# Fitting a minibinder to an NlpC/P60 domain protein

A tryptophan on a loop is the landmark of this site on an NlpC/P60 domain-containing protein from Actinomycetota. A 69-residue minibinder meets it and the neighbouring surface with two helices. All structures and binding outcomes here are computed, and none is measured.

Target sequence: MQQPEVVPPGQRAAHIALRAVGVPYRWGGESPESGFDCSGLVRWAYGRIGIDLPHSSYALYGEGRRVAESRLESGDVLFFEGLGHVGLYLGRGRMVHAPQSGRSVEVVHLGIGSLGYGGQLIGARRFAPT

Starting binder: MNNEEEKELMQFVNKILKSMFLLAIGDKNKKKLLRKYSDKMAKEVEKVKDLEEAKKIALKIKEEFLKEV

Co-folded model of the target and the binder:
Amino acid sequence: MQQPEVVPPGQRAAHIALRAVGVPYRWGGESPESGFDCSGLVRWAYGRIGIDLPHSSYALYGEGRRVAESRLESGDVLFFEGLGHVGLYLGRGRMVHAPQSGRSVEVVHLGIGSLGYGGQLIGARRFAPT
Amino acid sequence: MNNEEEKELMQFVNKILKSMFLLAIGDKNKKKLLRKYSDKMAKEVEKVKDLEEAKKIALKIKEEFLKEV
């Protein structure tokens, strides 16, 4: 049985990504200074806790552990739009993501019919160690 | 490049990356190549301001990937 006394790494990555809220979207961007694209935000957040991830939503989907929707945890990487879009799960049906050109990193609510992000969840991956 | 051109480039590059991903499914070595060329794609295509030149560079990177798989 693992010791539960430390903040889970996924939660740390999600917290780091939250500090990027307001940073402009930039295709190919992977830093607060240059801006972020969707996978660049994920790569940056995990890079800050020592986990090296690829700069591509498709490469991300090919790596990491599969996670069922019913078992999502903070820091899980969520996939949308035919695998072309990703965000970091925050818990409680929310995610942080770099949405698209002309917008900035933001927090949205997930779900069909909600006032939040309306994309269909295709899958999830977990990169944080347990 | 303007916002609409950047969206068009993103869609073009994603189509290429998806095709590379499909070739790498179930193969550890090809997944390493997918990572290598995905990172190269982001780095090199981002530098280019002209949409058509960016597309040409993306196709060149796809061809480099295909030569190694």

At the start, binder helix 1 runs past target Ser101, Trp27 and Tyr58, while helix 2 mainly faces the target's stretch from Asp52 to Glu63. Each step makes one or two replacements in the working design, the best binder so far.

## 1. Ala42 to Gly

Replacing Ala42 with Gly is predicted to hurt binding badly. Ala42, on helix 2, rests against target His55, and without its methyl group the binder has no reliable placement. Lost packing and a more flexible helix are both plausible causes. Alanine stays.

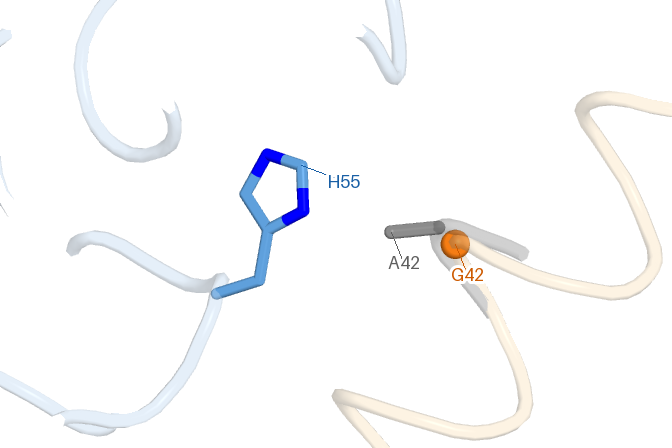
Binder Ala42 to Gly beside target His55, with the old side chain gray, the new one orange and target residues blue. Dashes in these pictures mark polar contacts in a single prediction; the description keeps to bonds found in a majority of the models.

## 2. Lys18 to Asn

With Lys18 changed to Asn, predicted binding is greatly diminished. Lys18, on helix 1, lies against target Tyr58, whereas the variant yields no trustworthy complex. Asparagine may be too short to cover the ring, and it also suits a helix less well. Lysine is kept.

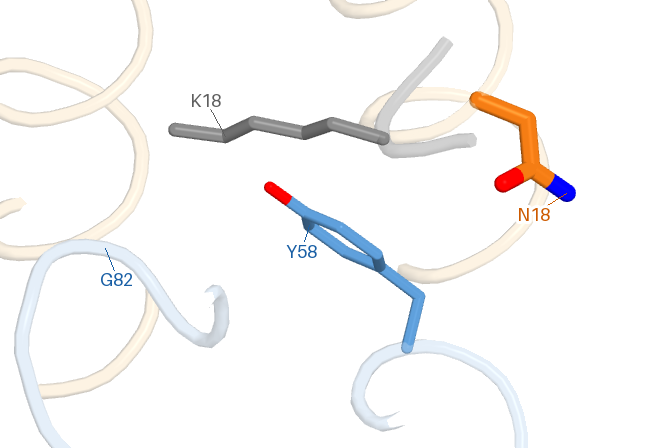
Binder Lys18 to Asn, with target Tyr58 and Gly82.

## 3. Lys7 to His and Arg35 to Asn

After Lys7 to His and Arg35 to Asn, modelled binding is far worse than that of the working design. Lys7, on helix 1, touches target Ser101. Arg35, on helix 2, forms salt bridges with target Asp52 and Glu63, hydrogen bonds to the Asp52 backbone and lies along Leu53 and Pro54.

The variant cannot be placed with confidence. A short, neutral asparagine is unlikely to bridge both acids, though the two replacements cannot be judged separately. Both are dropped.

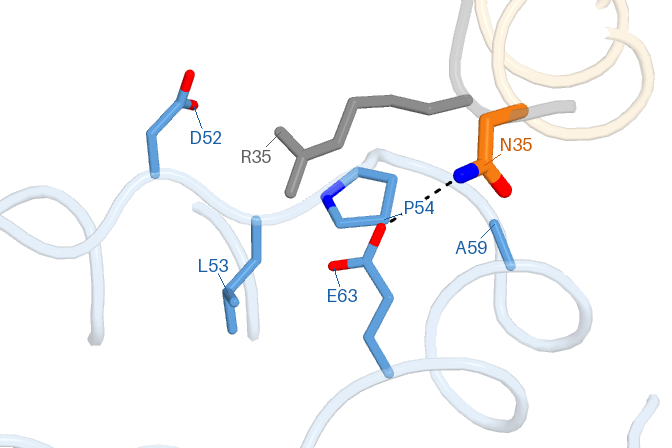
Binder Arg35 to Asn, with target Asp52, Leu53, Pro54, Ala59 and Glu63.

## 4. Asp39 to Asn

The Asp39 to Asn variant is predicted to be a stronger binder than the working design. Asp39, on helix 2, makes a salt bridge with target Arg43 and a hydrogen bond to the His55 backbone. Asparagine keeps only the hydrogen bond, and elsewhere binder Glu6 gains contact with target Tyr25.

A neutral amide may cost less to remove from water than a carboxylate, enough to outweigh the lost salt bridge. Asn39 is carried forward.

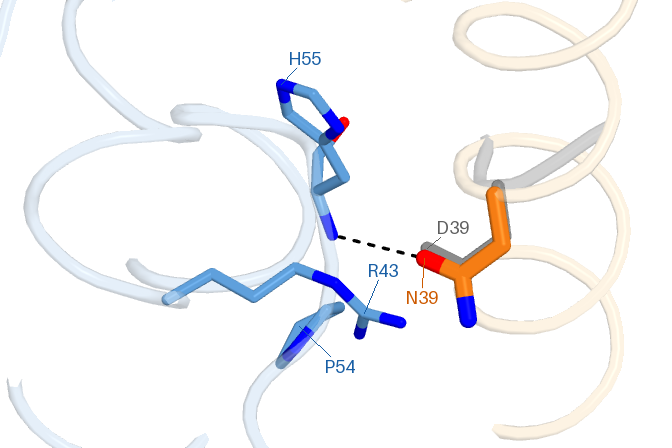
Binder Asp39 to Asn, with target Arg43, Pro54 and His55.

## 5. Lys31 to Leu

Replacing Lys31 with Leu neither helps nor hurts computed binding. This helix 2 position trades a hydrogen bond to the backbone of target Gly62 for packing against the same residue, apparently an even exchange. The working design keeps lysine.

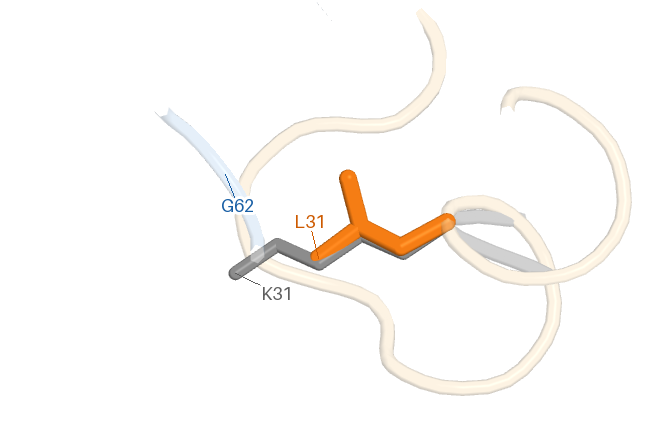
Binder Lys31 to Leu, with target Gly62.

## 6. Ser38 to Thr

With Ser38 changed to Thr, predicted binding falls sharply. Ser38, on helix 2, only grazes target His55, Ser56 and Ala59, yet the variant has no dependable bound arrangement. There may be no room for another methyl group, or the branched side chain may strain the helix. Serine stays.

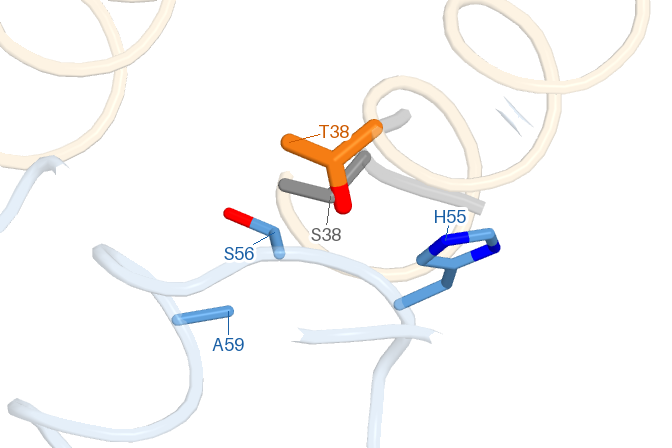
Binder Ser38 to Thr, with target His55, Ser56 and Ala59.

## 7. Lys7 to Glu and Ser38 to Gly

After Lys7 to Glu and Ser38 to Gly, expected binding is on par with that of the working design. There, Lys7 only brushes target Gln100 and Ser101, whereas Glu7 packs against Ser101 and hydrogen bonds to its backbone. Gly38 stays in light contact with target His55 and Ser56.

Small size may matter more than the hydroxyl at position 38, although the replacements could be offsetting each other. Neither is adopted.

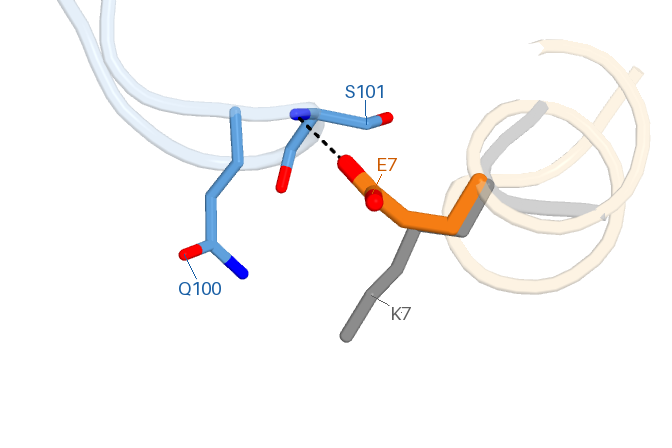
Binder Lys7 to Glu, with target Gln100 and Ser101.

## 8. Phe21 to Tyr and Asn39 to Met

The variant combining Phe21 to Tyr with Asn39 to Met is predicted to be a much weaker binder. Phe21, on helix 1, sits against target Tyr58, Tyr61 and Leu83, while Asn39 bonds to the target's His55 backbone.

No convincing complex emerges for the variant. An added hydroxyl may fit the hydrophobic patch poorly, and methionine lacks asparagine's hydrogen-bonding amide, so either could be responsible. Both are discarded.

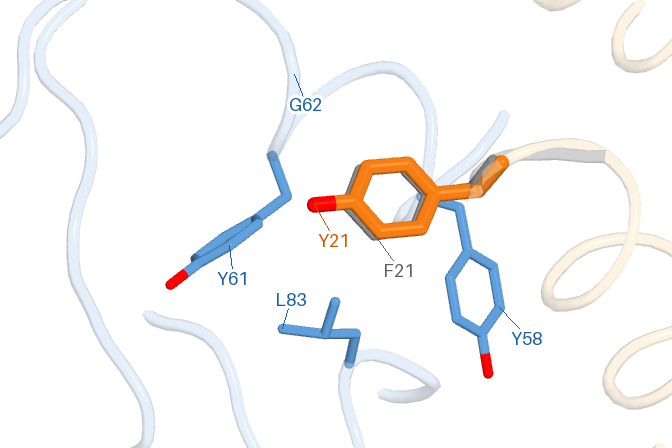
Binder Phe21 to Tyr, with target Tyr58, Tyr61, Gly62 and Leu83.

## 9. Ser38 to Glu

Replacing Ser38 with Glu severely hurts modelled binding. Serine's light contacts with target His55, Ser56 and Ala59 give way to an uncertain placement of the whole binder. Together with the threonine and glycine results, this suggests a gap that admits only small residues. Serine again stays.

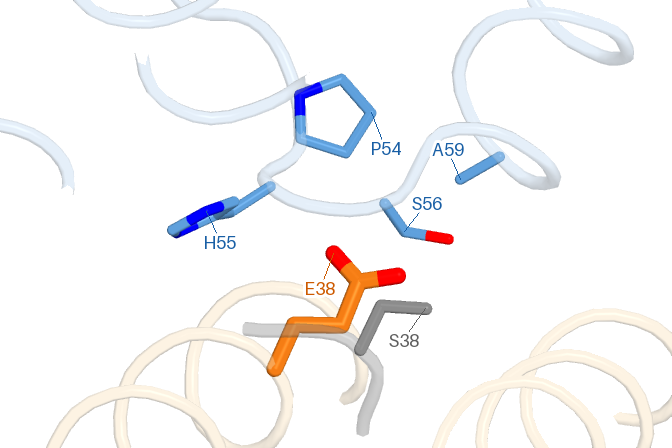
Binder Ser38 to Glu, with target Pro54, His55, Ser56 and Ala59.

## 10. Leu34 to Val

With Leu34 changed to Val, predicted binding is much diminished. Both side chains reach target Ala59 from helix 2, but contacts shift on helix 1. Binder Asn3 and Glu6 lose their packing against target Ser101, Glu6 also leaves Tyr25, and binder Leu9 picks up target Trp27.

The shorter, branched valine may alter how the binder sits, since the local contact alone does not explain the loss. Leucine is retained.

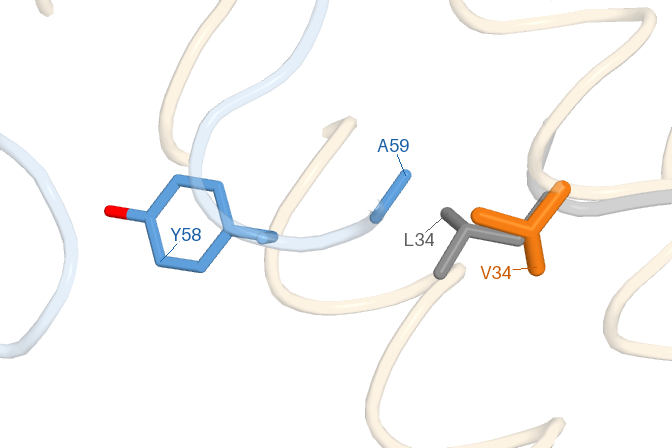
Binder Leu34 to Val, with target Tyr58 and Ala59.

## 11. Met10 to Lys and Leu17 to Glu

After Met10 to Lys and Leu17 to Glu, computed binding is better than that of the working design. Both helix 1 positions keep their packing, against target Trp27 and Tyr58 respectively. Lys10 adds a hydrogen bond to the target's Gly84 backbone, Glu17 adds one to target Ser56, and binder Leu9 comes against Trp27.

Long polar side chains may suit these positions because their stems pack while their tips bond. Neither replacement can take the credit alone, and both are carried forward.

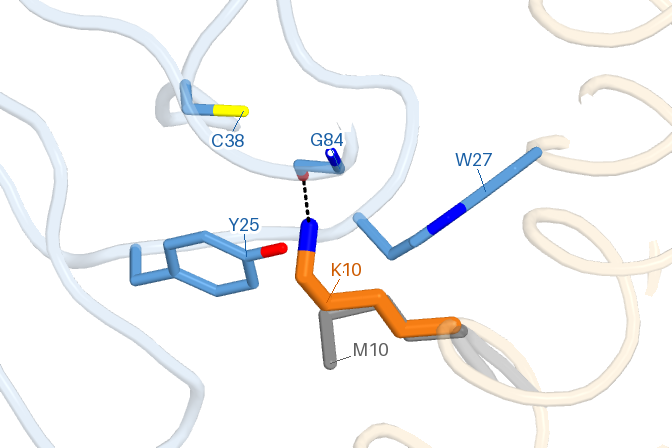
Binder Met10 to Lys, with target Tyr25, Trp27, Cys38 and Gly84.

## 12. Leu9 to Trp and Asn14 to Tyr

Set against the working design, the variant with Leu9 to Trp and Asn14 to Tyr is a far weaker predicted binder. These helix 1 positions still touch target Trp27 and Tyr58 respectively, and Tyr14 also reaches Gly84. Binder Met1 and Ala54 now meet Trp27, and binder Glu46 hydrogen bonds to target Ser34.

However, binder Asn3 loses its hydrogen bond and packing with target Ser101, and binder Glu6 loses target Tyr25. The larger rings may shift the binder into a poorer fit despite the added contacts. Neither is kept.

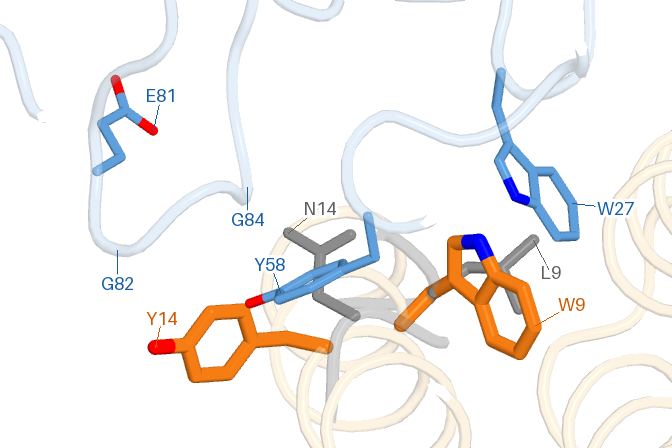
Binder Leu9 to Trp and Asn14 to Tyr, with target Trp27, Tyr58, Glu81, Gly82 and Gly84.

## 13. Glu6 to Gln

Replacing Glu6 with Gln makes little difference to predicted binding. This helix 1 residue keeps its hydrogen bonds to target Ser101 and the Trp27 backbone but stops packing against Tyr25, Arg26 and Trp27. Binder Asn3 swaps its backbone bond with Ser101 for a bond to the target's Gly102 backbone. The preserved hydrogen bonds seem to matter more than the charge. Glu6 stays.

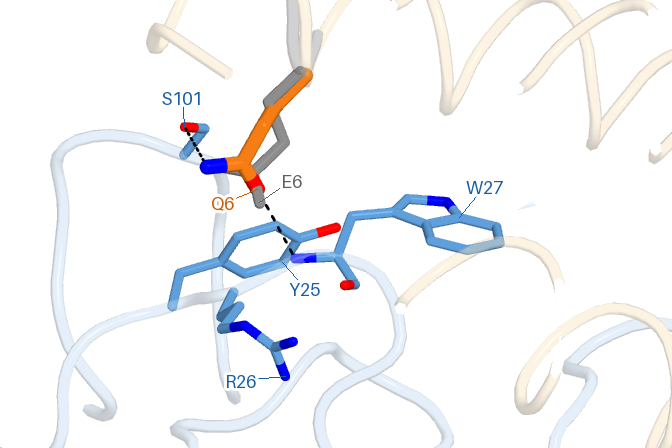
Binder Glu6 to Gln, with target Tyr25, Arg26, Trp27 and Ser101.

## 14. Lys10 to Thr

With Lys10 changed to Thr, modelled binding is preserved. Threonine still touches target Trp27, but the bond to Gly84 disappears, as does the one between binder Glu17 and target Ser56. Neither bond therefore looks essential, which leaves the cause of the gain in step 11 uncertain. Lys10 remains.

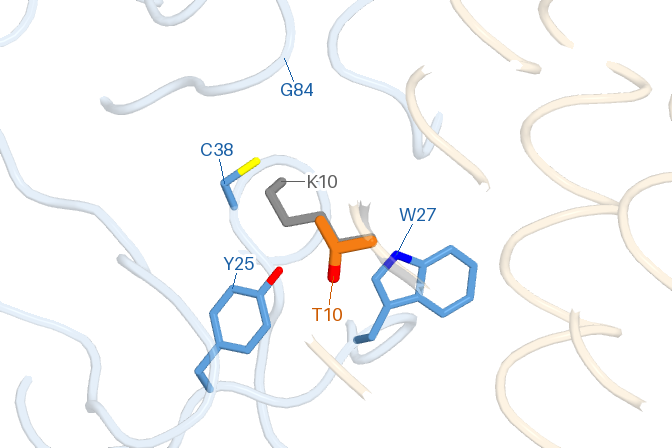
Binder Lys10 to Thr, with target Tyr25, Trp27, Cys38 and Gly84.

## 15. Glu17 to Gln

After Glu17 to Gln, expected binding roughly matches that of the working design. The amide, like the acid, hydrogen bonds to target Ser56 and lies against Tyr58, so a negative charge appears unnecessary. Glu17 is retained.

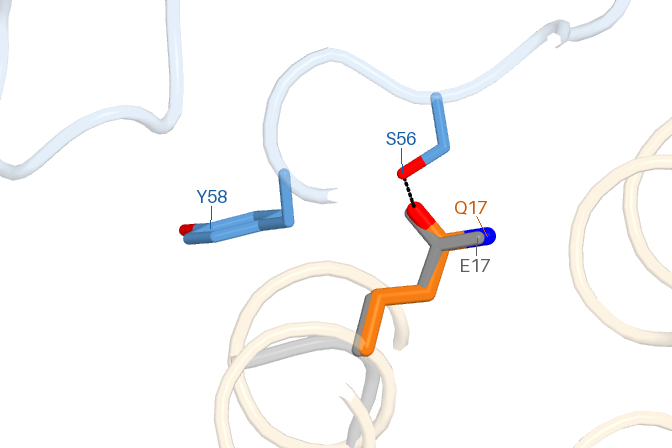
Binder Glu17 to Gln, with target Ser56 and Tyr58.

## 16. Val45 to Ile

The Val45 to Ile variant is predicted to be an equivalent binder. Either side chain contacts target Trp27 from helix 2, and the extra carbon seems to add little. Valine stays.

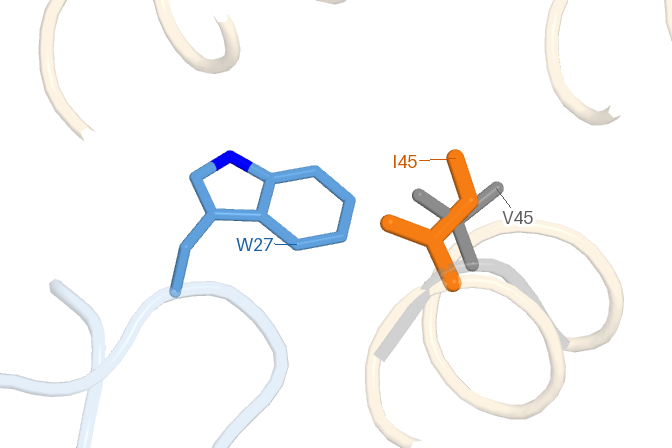
Binder Val45 to Ile, with target Trp27.

## What the target wants

The best design comes from step 11. It carries Met10 to Lys, Leu17 to Glu and Asp39 to Asn, has a confidently modelled interface, and is predicted to bind far better than the start.

Final binder: MNNEEEKELKQFVNKIEKSMFLLAIGDKNKKKLLRKYSNKMAKEVEKVKDLEEAKKIALKIKEEFLKEV

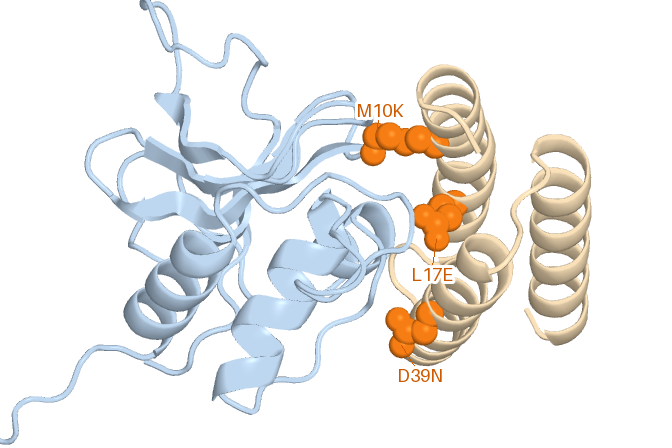
The final complex, with the target pale blue, the binder pale orange and side chains that differ from the start as orange spheres.

On binder helix 1, the predictions favor hydrogen-bonding residues at positions 3 and 6, facing target Ser101 and the Trp27 loop. Binder positions 9, 10 and 13, with 45 from helix 2, supply packing around Trp27. Against target Tyr58, they favor Glu or Gln at 17, a long side chain such as Lys at 18 and, tentatively, Phe at 21.

On helix 2, they favor Leu34 against target Ala59, a very small residue at 38, a neutral amide at 39 for the target's His55 backbone, and Ala42 against that histidine. Binder Arg35 is probably worth keeping between target Asp52 and Glu63.

Binder positions 6, 10, 17, 31 and 45 allow some variation. The predictions argue against shortening residues 18, 34 or 42, enlarging residue 38, or placing large aromatic rings at 9 and 14 together.